Binder Variants Against a Deinococcus DUF1440 Protein

The target is a DUF1440 domain-containing protein from Deinococcus.

Target sequence: MTSALQLARALLRRDPPASPAYRGALIGLAAGAAGTLIMGQYWVRVAPLLSGPAQEQPESGEGQDAGPQGDQDIISPLGQTHENGESSTAALGRHLYTALTHRVPEPGTRAALSEGVHWAMGVFGGAAYGALLARRPGPPSGLAVSGLLWGAALWLVMDETVTPLLGLQDGPRAGDARTHGNRLGAHLGYGLGLGLSAAALNRVLPR

Starting minibinder sequence: GDRKFFKAFLKFYLLLLAARYNPKLAPKLREFIAREIAKIFGREFGKLAYDYLSEVSKKKLERLAQ

Every structure and outcome here reflects a computed view of the interface rather than a laboratory measurement.

Problem. Binder Lys60, in helix 3, rests against target loop residue Gly79. Determine whether predicted binding rises after K60Y.

Solution. Yes, it rises, and this variant becomes the running best. Tyr60 meets the same glycine, whose exposed backbone may suit a flat ring better than a flexible, charged chain.

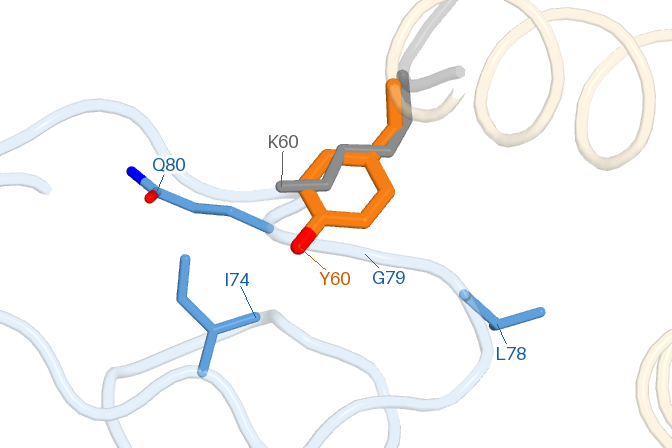
K60Y, with the old side chain gray, the new one orange, and target Ile74, Leu78, Gly79 and Gln80 blue. Each close-up shows one of several predicted models, with close polar atoms joined by dashes; the description keeps to bonds found in a majority of the models.

Problem. Binder Ala26, in helix 2, grazes target Pro77. Binder Tyr52, in helix 3, hydrogen-bonds to target His95 and lies against it, Thr98 and Ala99. Should A26E/Y52V be considered a gain-of-binding variant?

Solution. No, predicted binding falls steeply, and no reliable complex emerges. Valine lacks tyrosine's reach and hydroxyl, although either substitution could be responsible.

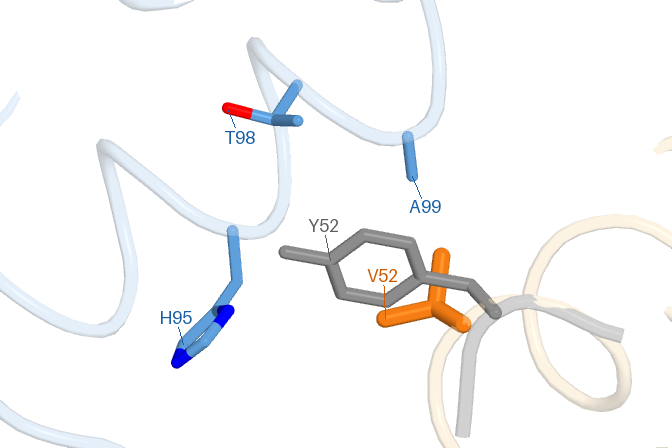
Y52V overlaid on the earlier pose, with target His95, Thr98 and Ala99.

Problem. Binder Arg20, in helix 1, contacts target Ile75 and Leu165, while binder Tyr52 engages the target's His95 helix. Is predicted binding preserved, improved, or reduced following R20V/Y52N?

Solution. It is greatly reduced, leaving the binder's placement uncertain. Both side chains shorten and may fall short of their partners, but their effects cannot be separated here.

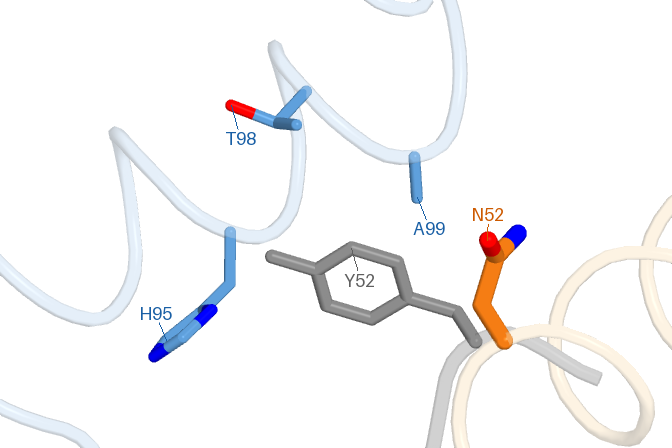
Y52N overlaid on the earlier pose, with target His95, Thr98 and Ala99.

Problem. Binder Arg30, in helix 2, leans on target Leu78. Suppose R30M were present. Would the design become a poorer binder?

Solution. Yes, a much poorer one is predicted, with no dependable docking arrangement. Methionine ordinarily suits a leucine neighbor, so the contacts do not explain this.

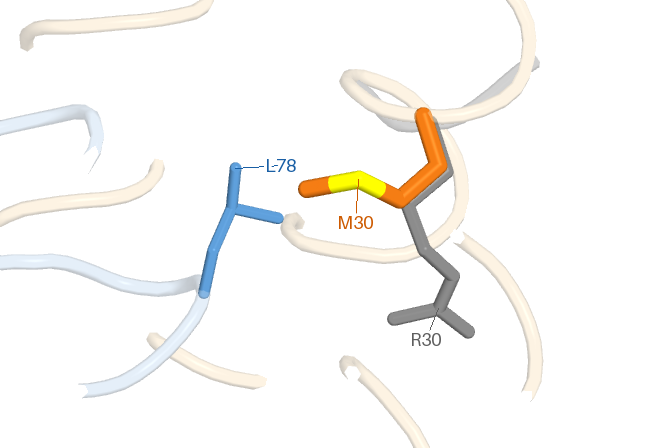
R30M overlaid on the earlier pose, with target Leu78.

Problem. Binder Phe9, in helix 1, sits against target Val157 and Met158. Is the F9W variant predicted to be the better binder?

Solution. No, it is predicted to be worse. Trp9 keeps Met158 but loses Val157, suggesting that the larger ring fits this hydrophobic patch less well.

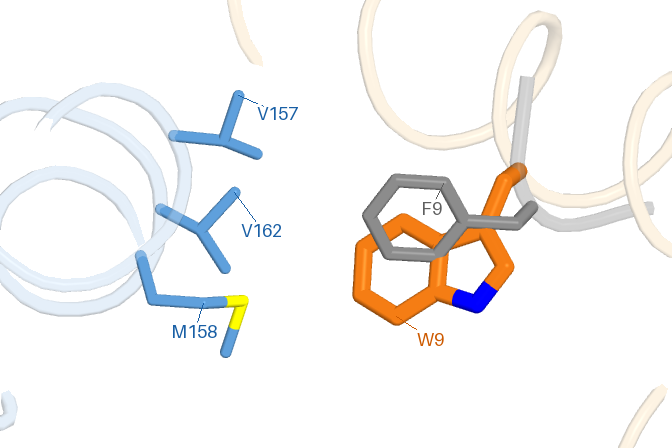
F9W beside target Val157, Met158 and Val162.

Problem. Binder Tyr60 covers target Gly79. Determine whether predicted binding rises after Y60V.

Solution. No, it falls sharply, and the binder cannot be placed reliably. Short, branched valine probably cannot span a gap that both lysine and tyrosine bridge.

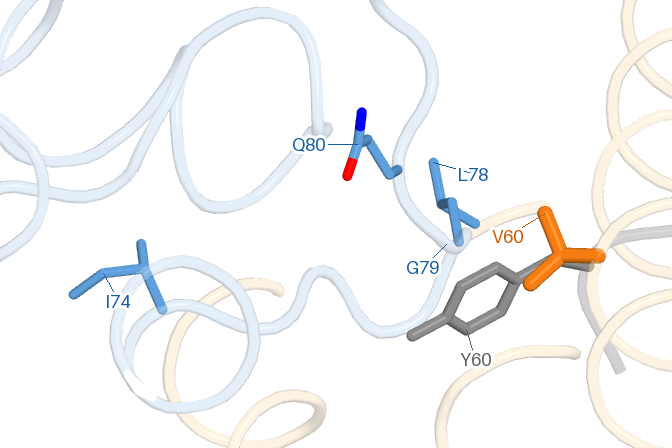
Y60V with target Ile74, Leu78, Gly79 and Gln80.

Problem. In the running best, binder Asp2, early in helix 1, has no consistent target partner. Should D2L be considered a gain-of-binding variant?

Solution. Yes, it gains predicted binding and is carried forward. Leu2 only brushes target Ala131 and Leu132, so removing a charge near this nonpolar surface may matter as much as the added contact.

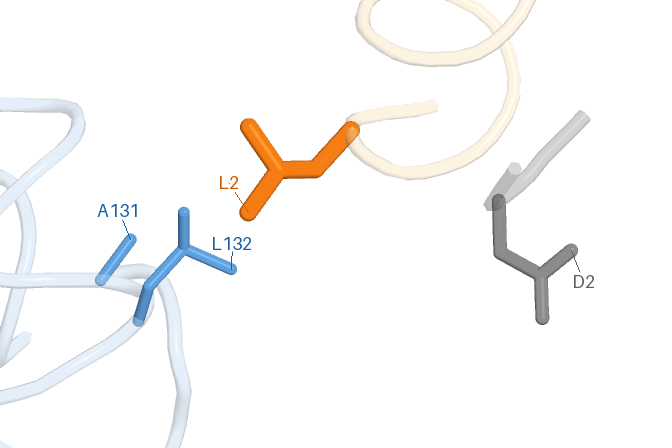
D2L with target Ala131 and Leu132, the old binder overlaid on the new pose.

Problem. Binder Leu17, in helix 1, touches target Leu165. Is predicted binding preserved, improved, or reduced following L17Y?

Solution. It is reduced. Tyr17 keeps Leu165 and adds target Thr161, while binder Arg20 gains a hydrogen bond to the target's Ile75 backbone. These additions leave the decline unexplained, though the bulkier ring may fit awkwardly.

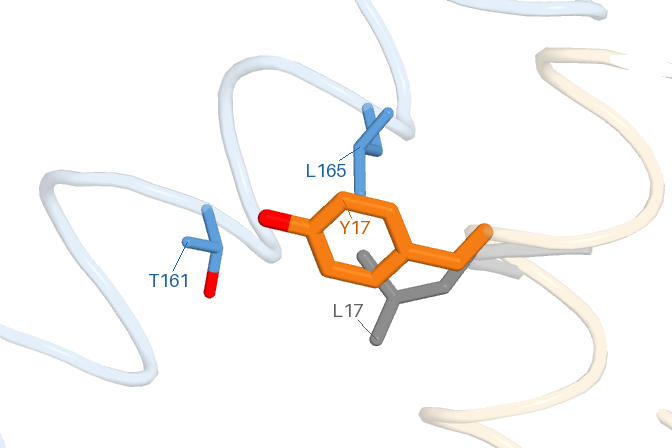
L17Y beside target Thr161 and Leu165.

Problem. Binder Ser57, in helix 3, scarcely reaches target Leu78. Suppose S57Y were present. Would the design become a poorer binder?

Solution. No, a much better one is predicted, and it becomes the running best. Tyr57 lies against target Leu78 and Gly79, and binder Tyr60 now reaches target Gln80. The ring plausibly fills space that serine leaves empty beside the loop.

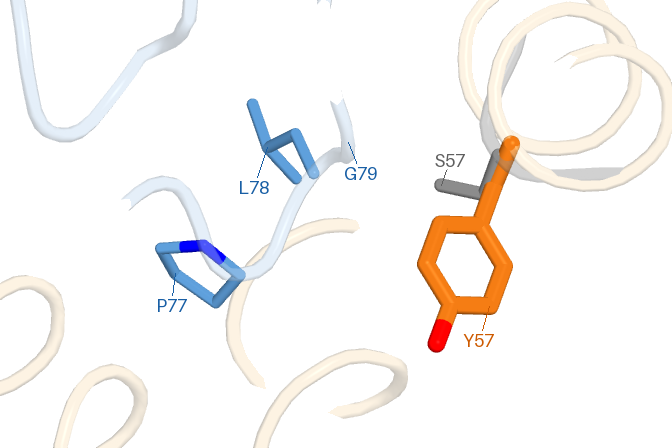
S57Y with target Pro77, Leu78 and Gly79.

Problem. Binder Phe9 still contacts target Val157 and Met158. Is the F9Y variant predicted to be the better binder?

Solution. No, it is predicted to be far worse. Tyr9 holds no consistent contact, and binder Tyr13 and Leu16 lose target Val157 and Leu166, respectively. The added hydroxyl is probably costly to bury here and may displace the helix.

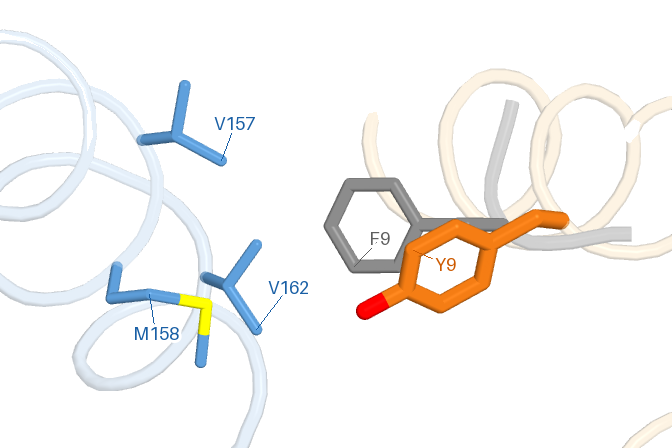
F9Y with target Val157, Met158 and Val162.

Problem. Binder Val56, in helix 3, skims target Leu78, Thr81 and His95, while its neighbor Tyr57 covers target Leu78 and Gly79. Determine whether predicted binding rises after V56S/Y57N.

Solution. No, it drops heavily, with no trustworthy bound arrangement. Losing the ring is a likely cause, given the S57Y result, but Ser56 may contribute.

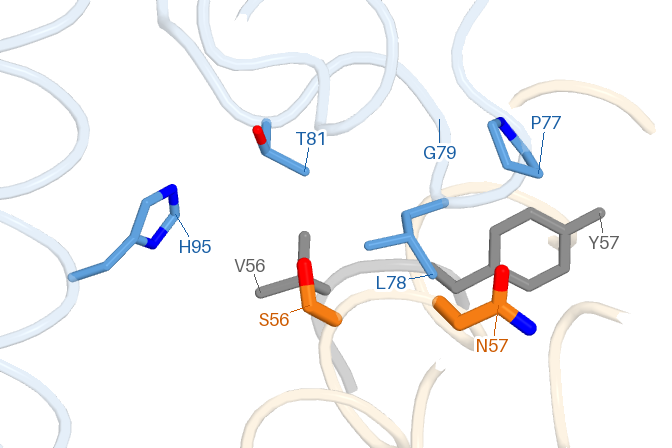
V56S/Y57N with target Pro77, Leu78, Gly79, Thr81 and His95.

Problem. Binder Tyr52 contacts target His95, Thr98 and Ala99, hydrogen-bonding to the histidine. Should Y52Q be considered a gain-of-binding variant?

Solution. No, it loses predicted binding. Gln52 retains the hydrogen bond and Thr98 but gives up packing against His95 and Ala99, and binder Leu17 loses target Leu165. The ring apparently supplies something the hydrogen bond cannot replace.

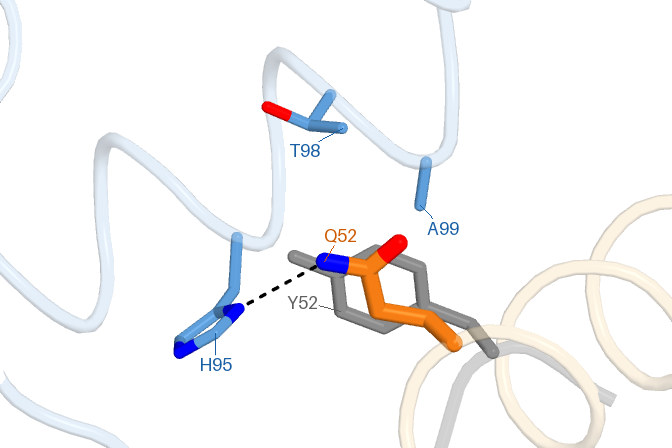
Y52Q beside target His95, Thr98 and Ala99.

Problem. Binder Tyr13, in helix 1, nestles among target Val157, Thr161 and Val162, hydrogen-bonding to the threonine. Is predicted binding preserved, improved, or reduced following Y13F?

Solution. It is roughly preserved, and the running best keeps tyrosine. Phe13 has the same neighbors without the hydrogen bond, suggesting that the ring does most of the work.

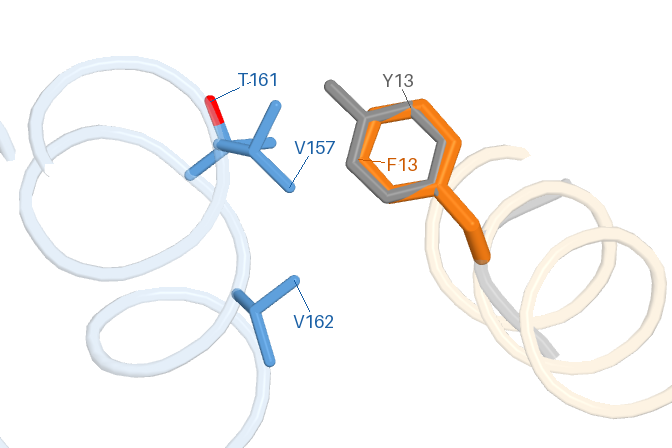
Y13F with target Val157, Thr161 and Val162.

Problem. Binder Leu2 now rests on target Leu132, and binder Arg30 lightly touches target Leu78. Suppose L2F/R30I were present. Would the design become a poorer binder?

Solution. No, a better one is predicted, and both substitutions are kept. Phe2 meets target Ala128 and Ala131, while Ile30 settles against Leu78. Binder Tyr60 trades target Gln80 for Leu78, and binder Leu29 loses target Pro77 and Leu78. Better hydrophobic fit is plausible at either site, but neither substitution can be credited alone.

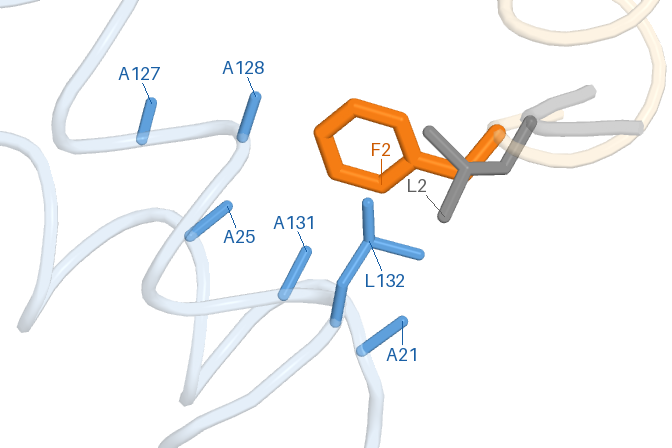
L2F with target Ala21, Ala25, Ala127, Ala128, Ala131 and Leu132.

Problem. Binder Leu16, in helix 1, contacts target Val162, Leu165 and Leu166, while binder Arg20 spans target Ile75 and Leu165. Is the L16F/R20M variant predicted to be the better binder?

Solution. No, it is predicted to be far worse, and its position on the target is unresolved. Crowding at position 16, loss of the arginine, or both could be responsible.

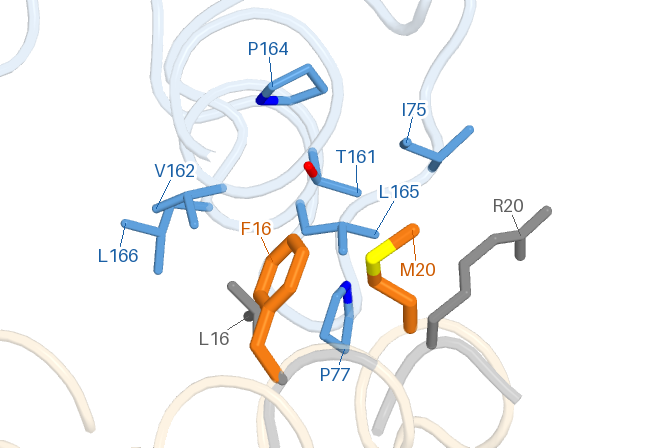
L16F/R20M overlaid on the earlier pose, with target residues including Ile75, Val162, Leu165 and Leu166.

Problem. Binder Arg20 bridges target loop residue Ile75 and helix residue Leu165. Determine whether predicted binding rises after R20I.

Solution. No, it falls greatly, and no convincing complex forms. Although both partners are hydrophobic, the site may need arginine's length or polar tip, which would also fit the variants containing valine or methionine here.

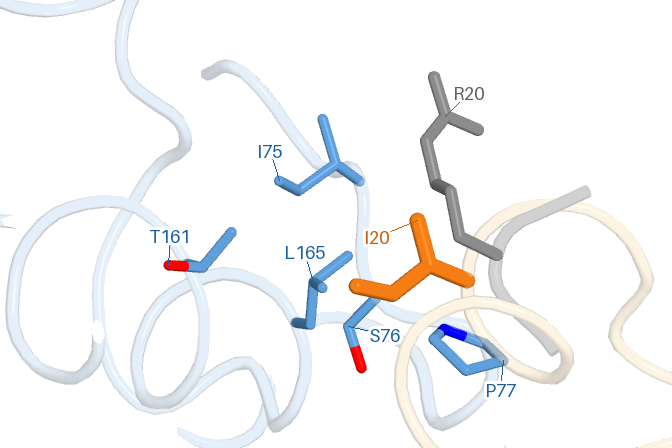
R20I overlaid on the earlier pose, with target Ile75, Ser76, Pro77, Thr161 and Leu165.

Problem. Binder Leu16 sits among target Val162, Leu165 and Leu166. Should L16F alone be considered a gain-of-binding variant?

Solution. No, the predicted loss is large. Phe16 keeps Leu165 but leaves its other partners for target Ile75 and Pro77. Binder Phe9, Phe12 and Arg20 gain contacts, yet binder Tyr13 loses target Val157 and Val162, and binder Phe2 loses target Ala131. The ring seems too bulky for leucine's niche, shifting helix 1.

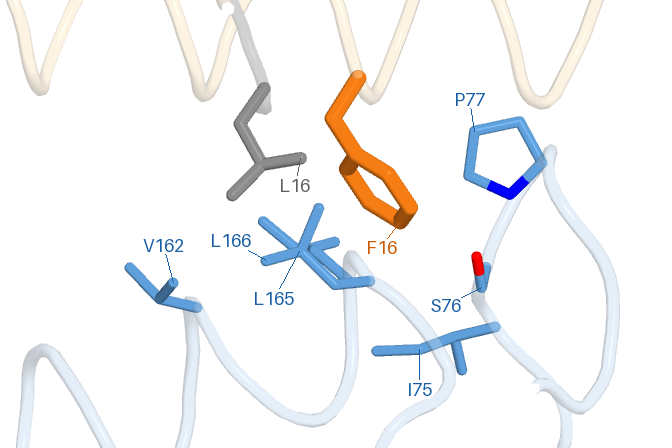
L16F with target Ile75, Ser76, Pro77, Val162, Leu165 and Leu166.

Problem. Binder Ala19, in helix 1, abuts target Pro77. Is predicted binding preserved, improved, or reduced following A19M?

Solution. It is severely reduced, with no credible placement for the binder. The close approach to proline probably leaves too little room for methionine.

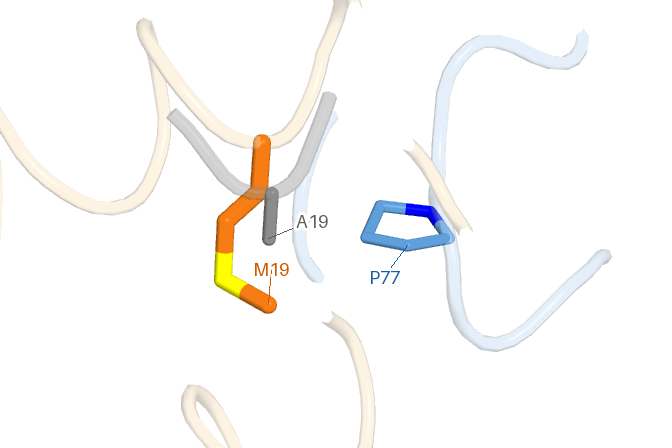
A19M overlaid on the earlier pose, with target Pro77.

The best design overall is the L2F/R30I variant, which differs from the start by D2F/R30I/S57Y/K60Y. It is predicted to bind far better than the start, with a confidently modelled interface.

Final sequence: GFRKFFKAFLKFYLLLLAARYNPKLAPKLIEFIAREIAKIFGREFGKLAYDYLSEVYKKYLERLAQ

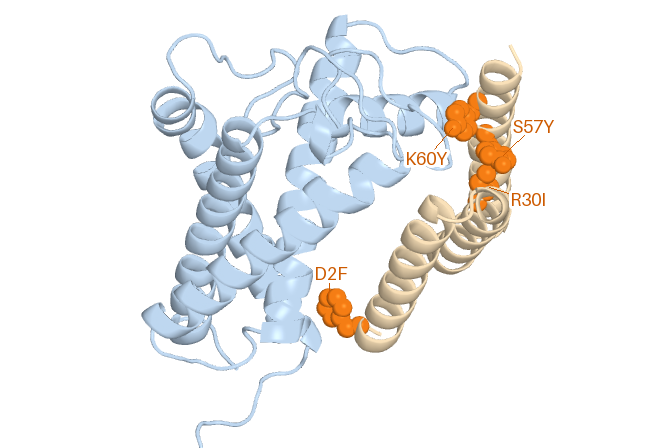
The final complex, with the target pale blue, the binder pale orange, and side chains that differ from the start as orange spheres.

For this target, the predictions favor a closely fitted hydrophobic face on binder helix 1 against target Val157, Met158, Thr161, Val162, Leu165 and Leu166. On the binder, that means Phe9, Leu16, Leu17 and either tyrosine or phenylalanine at 13, alongside the untested Phe12. Near the start of that helix, a nonpolar residue at 2 suits the target surface around Ala131.

Against the target loop from Ile75 to Gly79, the predictions favor the binder's small Ala19, long Arg20 and aromatic Tyr57 and Tyr60. Binder Ile30 also fits there, though it is assessed only together with Phe2. At the target's His95 helix, they favor binder Tyr52, which offers both a ring and a hydrogen bond, beside the untested Phe45 and Leu48. They disfavor extra bulk at binder positions 9, 16, 17 and 19, a ring hydroxyl at 9, methionine at 30, and smaller side chains at 20, 52, 57 and 60.